# Reading a nanobody interface on a thioredoxin family protein

The surface this nanobody covers is a stretch of beta strand, together with neighbouring helices and loops, on a thioredoxin family protein from a Deltaproteobacteria bacterium. Greasy and aromatic side chains lie there alongside acidic ones. The structures and binding effects that follow are all inferred by computation, and none has been measured.

Target sequence: MQSLNNHSFFHTLEAPGASGLVVFTKPGCGACRHVKALLLALAADIPAPLYELNVEESPGVAAELDVFHLPAMFLFRDGALWGELHAEARREALLAAIEAAWRSV

Starting nanobody, a VHH of 120 residues: QVQLQESGGGLVQPGGSLRLSCAASGLSIRFRIMSWYRQAPGKERELVATTRSPGGNTQYADSVKGRFTISRDNAKNTVSLQMNSLKPEDTAVYYCNLLRTISGDVYDYWGQGTQVTVSS

Predicted structure:
Amino acid sequence: MQSLNNHSFFHTLEAPGASGLVVFTKPGCGACRHVKALLLALAADIPAPLYELNVEESPGVAAELDVFHLPAMFLFRDGALWGELHAEARREALLAAIEAAWRSV
Amino acid sequence: QVQLQESGGGLVQPGGSLRLSCAASGLSIRFRIMSWYRQAPGKERELVATTRSPGGNTQYADSVKGRFTISRDNAKNTVSLQMNSLKPEDTAVYYCNLLRTISGDVYDYWGQGTQVTVSS
């Protein structure tokens, strides 16, 4: 899972045709570690690269997306925010949420 | 609480210009789809212009192409609609829209609207 920060986030995800599933995390967040492990296990089924952003290193990016609770997940497609992902931390729930968001407008 | 507030409407003569502004609060517009819609008396609300960021794609209704320009200012959390060469047919209430998608579910947020009247 590649790390993004305030120097790379916008350049990576604003590029034409760019896609990514970004998980916002912080050090010592157990729920973040669990969601990351689930996403890595699903990597072959996810139609976008996986990224992590540490909100303590890049608080400006977290503020830009109104991130209040961690972990937070955002799907980017075609250089745009395609959807926020709100799902239980379970394999089937995450995959269903990703599929629904990816296939939506 | 997400809120959208339009401004800049008014009375203008045919051939004139107006610039509408939409201020958003409670949610950043960066990365989100912002649109202008309009509704004339007795008609359905119709899409006028859309801007998708990042990536910068804009789309316009055929009836306004070449006359209207949508733009955004992410730092001010605003979206604007420059309306040139106005016609009586452009008379409507103009609404700002923010589209938010959560796990495939689509949510629309609307402002209260601003009246544009094109009349001699």

Numbering runs sequentially along each chain, without an antibody scheme. Every edit is in one of the binder's three variable loops, CDR1, CDR2 or CDR3. Each variant is compared with the baseline, the best design up to that point. The first baseline is the starting nanobody, which cannot be placed reliably on the target.

## 1. R52->S and T101->E

Q: How does a variant with R52->S and T101->E compare with the baseline in predicted affinity?

A: It falls short. CDR2 loses a positive charge and CDR3 gains a negative one, which might suit an acidic surface poorly. Neither design has a dependable binding position, so contacts cannot confirm this.

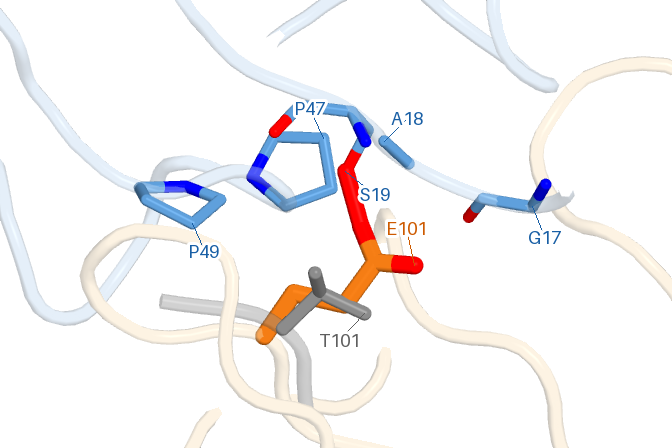
T101->E near target S19, P47 and P49, with the old side chain gray, the new one orange and target residues blue. These views use one predicted model apiece and draw its polar contacts as dashes; the text counts only contacts that most of the models share.

## 2. L27->N and S103->K

Q: How do L27->N and S103->K change affinity?

A: They are predicted to lower it. A greasy CDR1 residue turns polar, and a small CDR3 residue becomes long and positive. The placement stays uncertain, but added positive charge is evidently no guarantee of improvement.

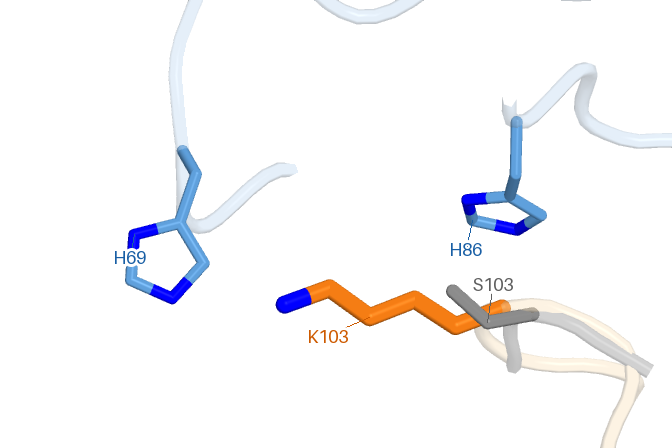
S103->K with target H69 and H86.

## 3. P54->L and V106->H

Q: Would a variant with P54->L and V106->H be preferred for engaging the target?

A: No; the two are predicted to bind about equally. Replacing proline may loosen CDR2, while histidine puts a polar ring in CDR3. Neither design settles on the target, and the baseline stays.

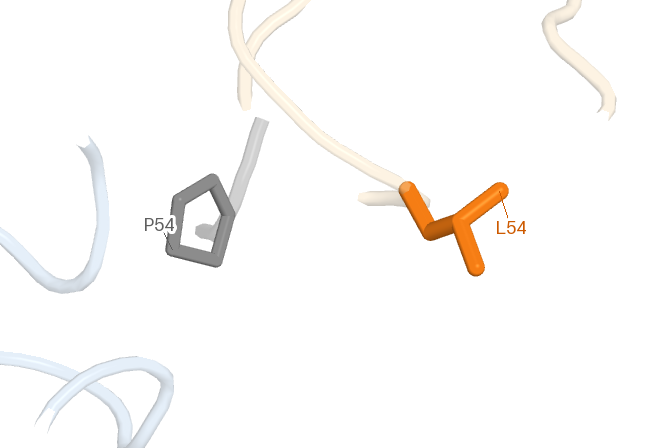
P54->L, with no target residue close enough to be drawn.

## 4. R32->N and I102->M

Q: Would R32->N and I102->M hurt how this binder sticks?

A: Yes, they are predicted to hurt. CDR1 gives up a long, charged side chain, and CDR3 trades a branched hydrophobic one for a more flexible one. Without a trustworthy complex, the cause remains open.

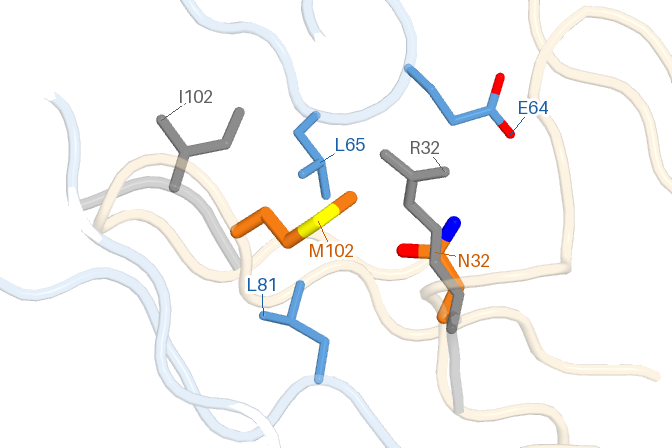
R32->N and I102->M with target E64, L65 and L81.

## 5. G55->D and S103->T

Q: Where does a variant with G55->D and S103->T stand against the baseline?

A: Its predicted binding is weaker. Aspartate brings negative charge to CDR2 and removes glycine's backbone freedom, while threonine adds a methyl group in CDR3. No reliable contacts show which matters.

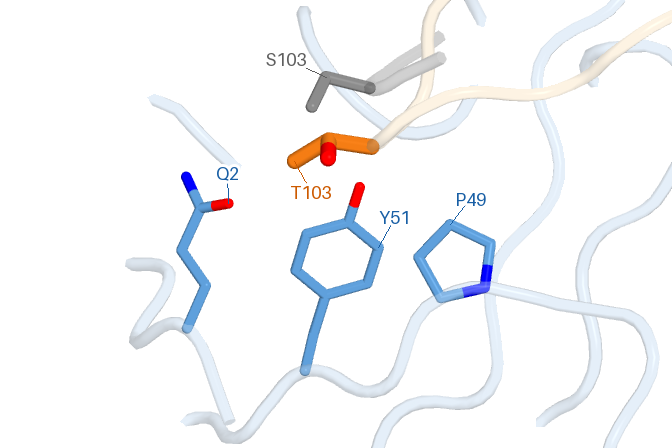
S103->T with target Q2, P49 and Y51.

## 6. S28->A and S103->Y

Q: What do S28->A and S103->Y do to affinity?

A: They probably lower it, according to the prediction. CDR1 loses a hydroxyl, and CDR3 gains a bulky ring. The binder's position is still unresolved, though three different replacements of its S103 have now appeared in losing pairs.

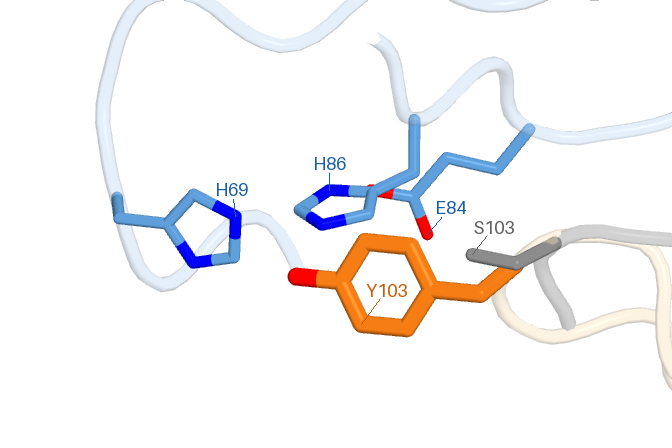
S103->Y with target H69, E84 and H86.

## 7. R30->M and F31->Y

Q: Would a variant with R30->M and F31->Y be the better choice?

A: No, the baseline is expected to bind better. These neighbouring CDR1 edits remove a positive charge and add a hydroxyl to an aromatic ring. The modelled complex is too uncertain to explain the loss.

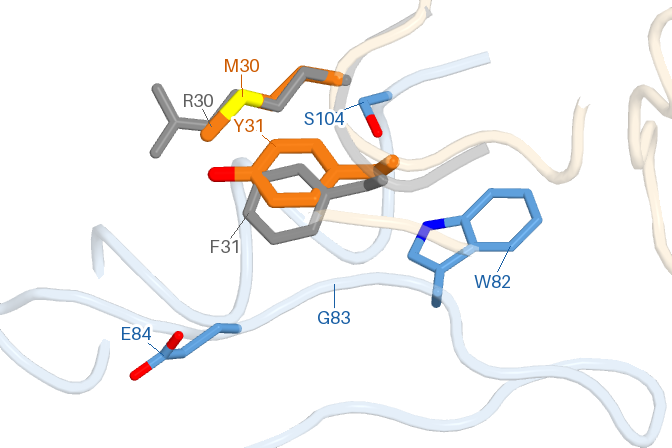
R30->M and F31->Y with target W82, G83, E84 and S104.

## 8. S53->V and G104->Y

Q: Would S53->V and G104->Y weaken the binder's hold?

A: Yes, that is the prediction. Both edits enlarge small residues, in CDR2 and CDR3 respectively. The extra hydrophobic surface yields no well-defined interface, so there are no contacts to interpret.

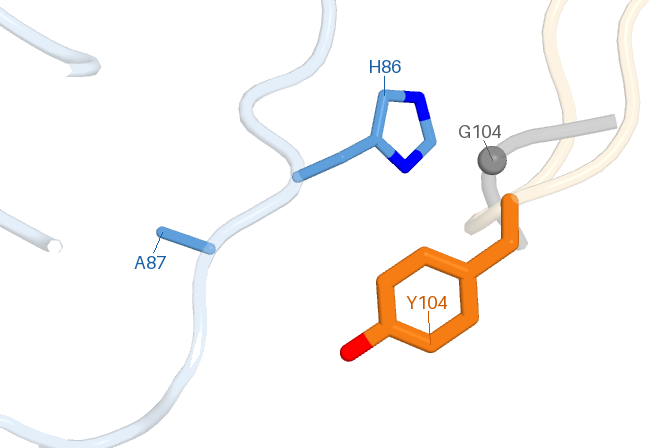
G104->Y with target H86 and A87.

## 9. R30->K and F31->W

Q: How does a variant with R30->K and F31->W measure up?

A: It trails the baseline in predicted affinity. This time CDR1 keeps its positive charge and receives a larger ring. The placement remains doubtful, so we cannot separate the loss of arginine from the added bulk.

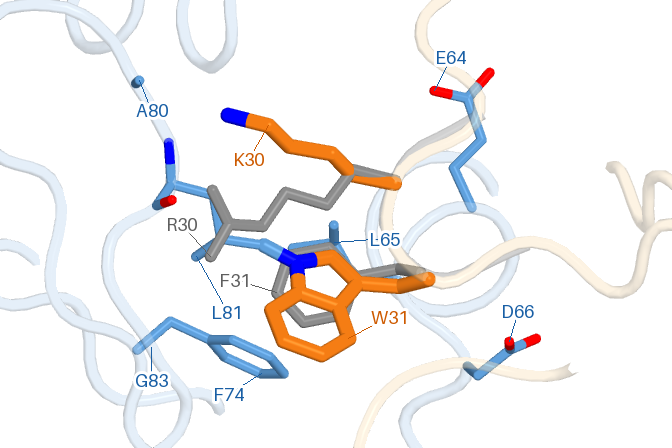
R30->K and F31->W with target E64, L65, D66 and L81.

## 10. F31->I and V106->R

Q: How do F31->I and V106->R affect affinity?

A: They are predicted to raise it, and the binder now takes a well-defined position. In CDR1, I31 rests against target L65 and L81, a natural match for a branched hydrocarbon side chain. In CDR3, R106 hydrogen-bonds to the backbone of target V105, which a valine side chain cannot do.

Isoleucine may fit where the aromatic rings did not, but the edits arrive together and neither can take sole credit. Both carry forward in the new baseline.

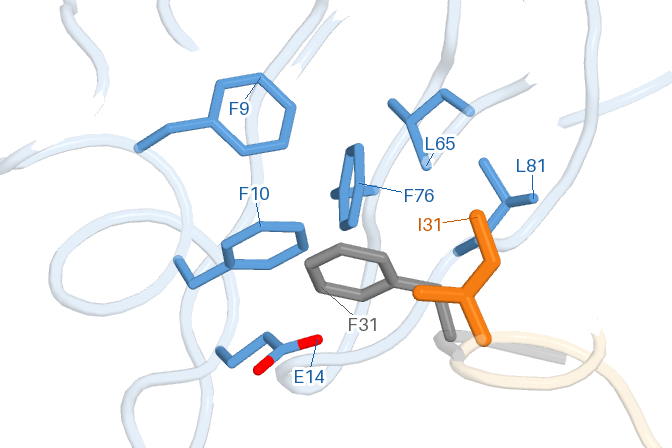
F31->I with target F10, L65, F76 and L81.

## 11. P54->I and R100->I

Q: Would a variant with P54->I and R100->I be preferred over this baseline?

A: No, the baseline is predicted to bind better. Its P54 in CDR2 lies against target E14, and its R100 in CDR3 forms a salt bridge with target E84. Isoleucine cannot supply that charge pairing, a plausible reason why the variant has no dependable placement, although the lost proline may also count.

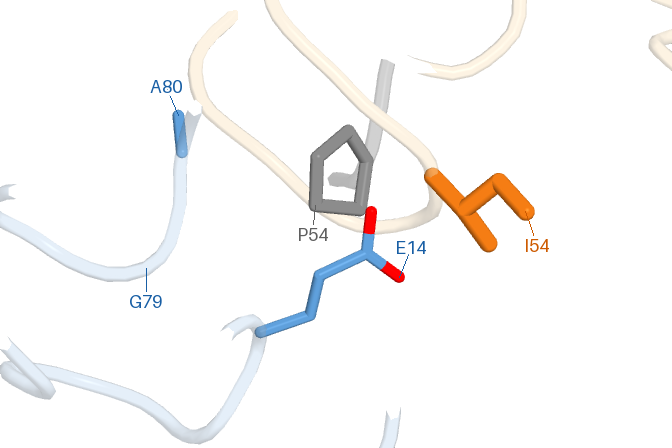
P54->I with target E14, G79 and A80.

## 12. L27->N and I102->L

Q: Would L27->N and I102->L hurt binding?

A: Yes, they are predicted to hurt badly. In the baseline, binder L27 touches target D66, and I102 nestles against target E84 and H86. The variant's placement becomes uncertain. Leucine branches farther from the backbone than isoleucine and may fit differently, but asparagine at 27 has now appeared in two losing pairs and could be responsible.

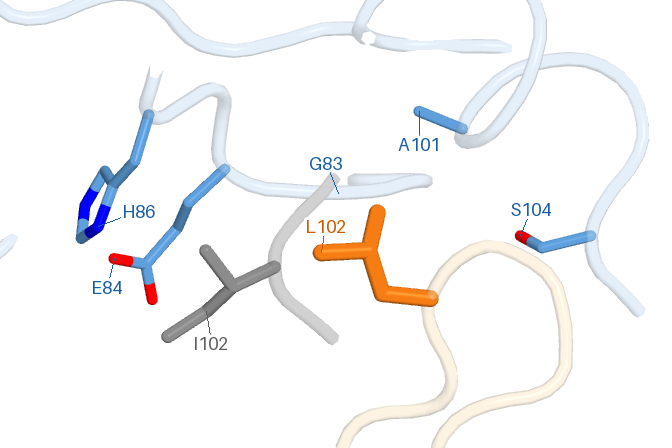
I102->L with target G83, E84 and H86.

## 13. I31->R and I102->P

Q: How does a variant with I31->R and I102->P compare in predicted affinity?

A: It falls below the baseline and loses its clear position. Arginine puts a charge where binder I31 meets the greasy target residues L65 and L81. Proline constrains the CDR3 backbone where I102 meets target E84 and H86. Either could disturb the fit.

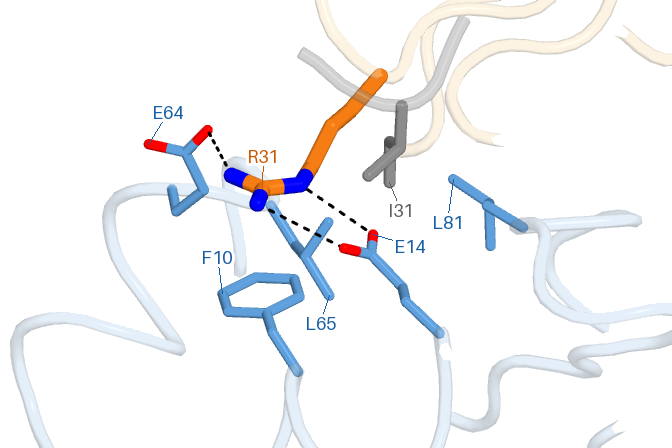
I31->R with target F10, E14, L65 and L81.

## 14. S103->P and R106->K

Q: How do S103->P and R106->K change affinity?

A: They are predicted to lower it sharply. The baseline's S103 makes a backbone-to-backbone hydrogen bond with target E84, bonds to the backbone of target H86 and touches target A97. Proline has neither a hydroxyl nor a backbone NH. Lysine keeps the charge at 106 but may not reproduce arginine's bond to target V105. No reliable complex remains to distinguish these explanations.

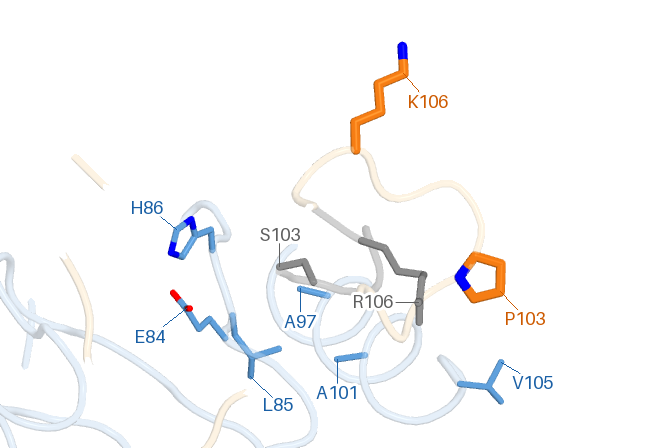
S103->P and R106->K with target E84, H86, A97 and V105.

## 15. R32->K and R106->W

Q: Would a variant with R32->K and R106->W be favored for engaging the target?

A: No, it is expected to bind less well, and its position is unclear. Binder R32 forms salt bridges with target D66 and E84 in the baseline, and lysine's single amino group may span them less readily than arginine's broad tip. Tryptophan at 106 also removes the arginine that bonds to the backbone of target V105.

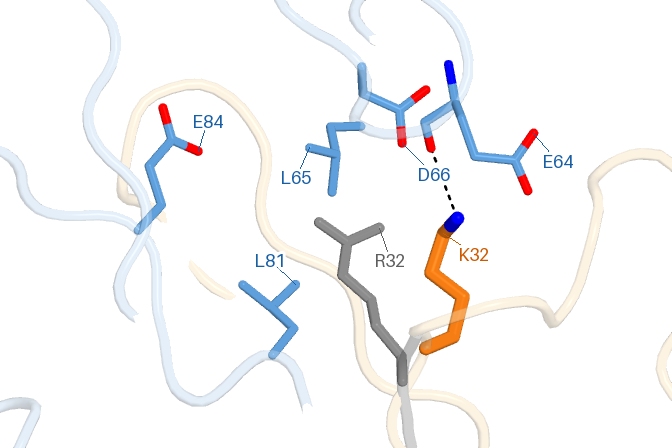
R32->K with target E64, D66, L81 and E84.

## 16. S103->A and G104->H

Q: Would S103->A and G104->H hurt how the binder sticks?

A: Yes, a large loss is predicted, with no settled placement. Alanine removes the hydroxyl that presumably bonds to the backbone of target H86. Binder G104 only grazes target A100, A101 and S104, but histidine may crowd that helix or alter the loop's turn. Every replacement tried at 103 or 104 belongs to a losing pair, though none is tested alone.

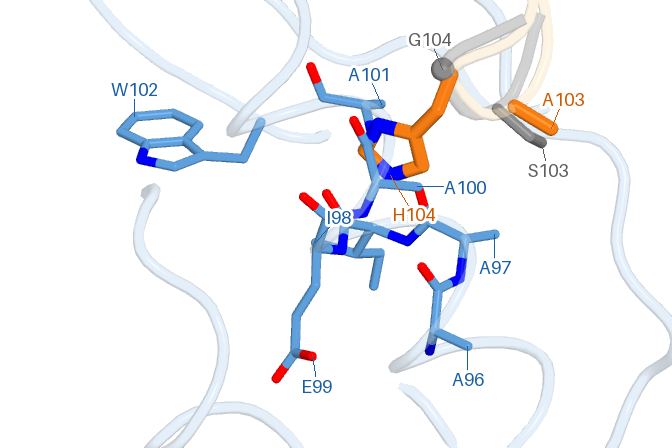
S103->A and G104->H with target A97, A100 and A101.

## 17. L27->R and R52->Y

Q: How does a variant with L27->R and R52->Y compare with the baseline?

A: It is predicted to outperform it by a wide margin. Where binder L27 simply touched target D66, R27 forms a salt bridge with it. Where R52 only brushed target A80 and L81, Y52 lies against A80 and W82. The pair seems to put charge beside an acid and an aromatic ring beside a hydrophobic surface, though their separate contributions are unknown.

CDR1 also shifts. Binder I31 gains contact with target F10 and L13. Binder S28 gains a hydrogen bond to the side chain of target E64, while losing its bonds to that residue's backbone and to D66. Binder R30 gives up its salt bridge with E64. Both edits are kept.

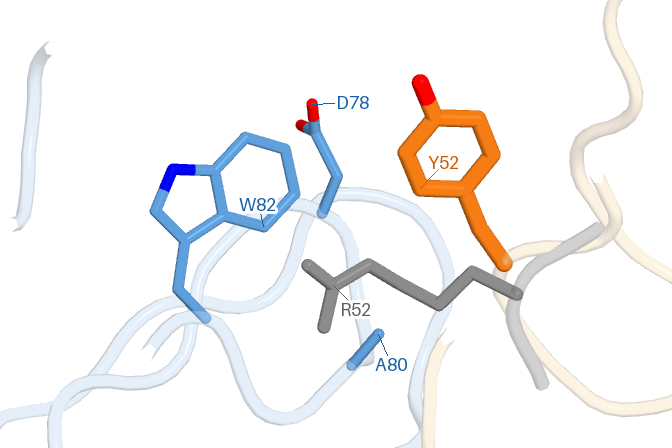
R52->Y with target D78, A80 and W82.

## What the predictions favor for this target

The best design overall carries L27->R, F31->I, R52->Y and V106->R. It is predicted to bind far better than the starting nanobody, with a confidently modelled interface.

Final sequence: QVQLQESGGGLVQPGGSLRLSCAASGRSIRIRIMSWYRQAPGKERELVATTYSPGGNTQYADSVKGRFTISRDNAKNTVSLQMNSLKPEDTAVYYCNLLRTISGDRYDYWGQGTQVTVSS

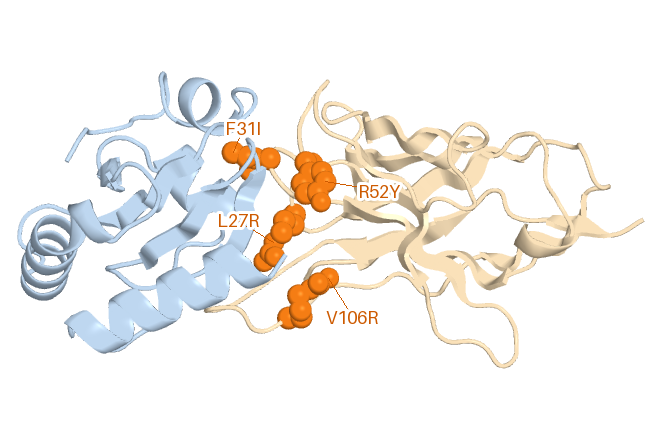
The whole final complex, with the target pale blue, the binder pale orange and side chains that differ from the start as orange spheres.

The predictions favor hydrophobic side chains around the target's strand. Binder I31 contacts target F10, L13, E14, F76 and A80, and its backbone bonds to that of L81. A branched aliphatic residue suits this position, while binder I33 and the aromatic Y52 cover target A80 and W82.

The target's acids call for arginines. Binder R27 pairs with D66, R30 with E14 and R100 with E84. Binder S28 offers a hydroxyl to target E64, and R32 now bonds to that residue's backbone and leans on target L81. R106 arrives in a winning pair but is absent from the main final contacts, so its role is less certain.

CDR3 needs to match the target's backbone. Binder T101 and S103, both small and hydroxyl-bearing, hydrogen-bond along target W82, E84 and H86. Between them, the branched I102 rests on E84 and H86, while nearby L99 meets target V105.

The predictions discourage aromatic bulk or charge at binder position 31, asparagine at 27, replacing the arginines at 30, 32, 100 or 106, and disturbing residues 101 to 104. Since every variant carries two edits, these cautions rest on patterns across pairs and leave the effect of each single edit unproven.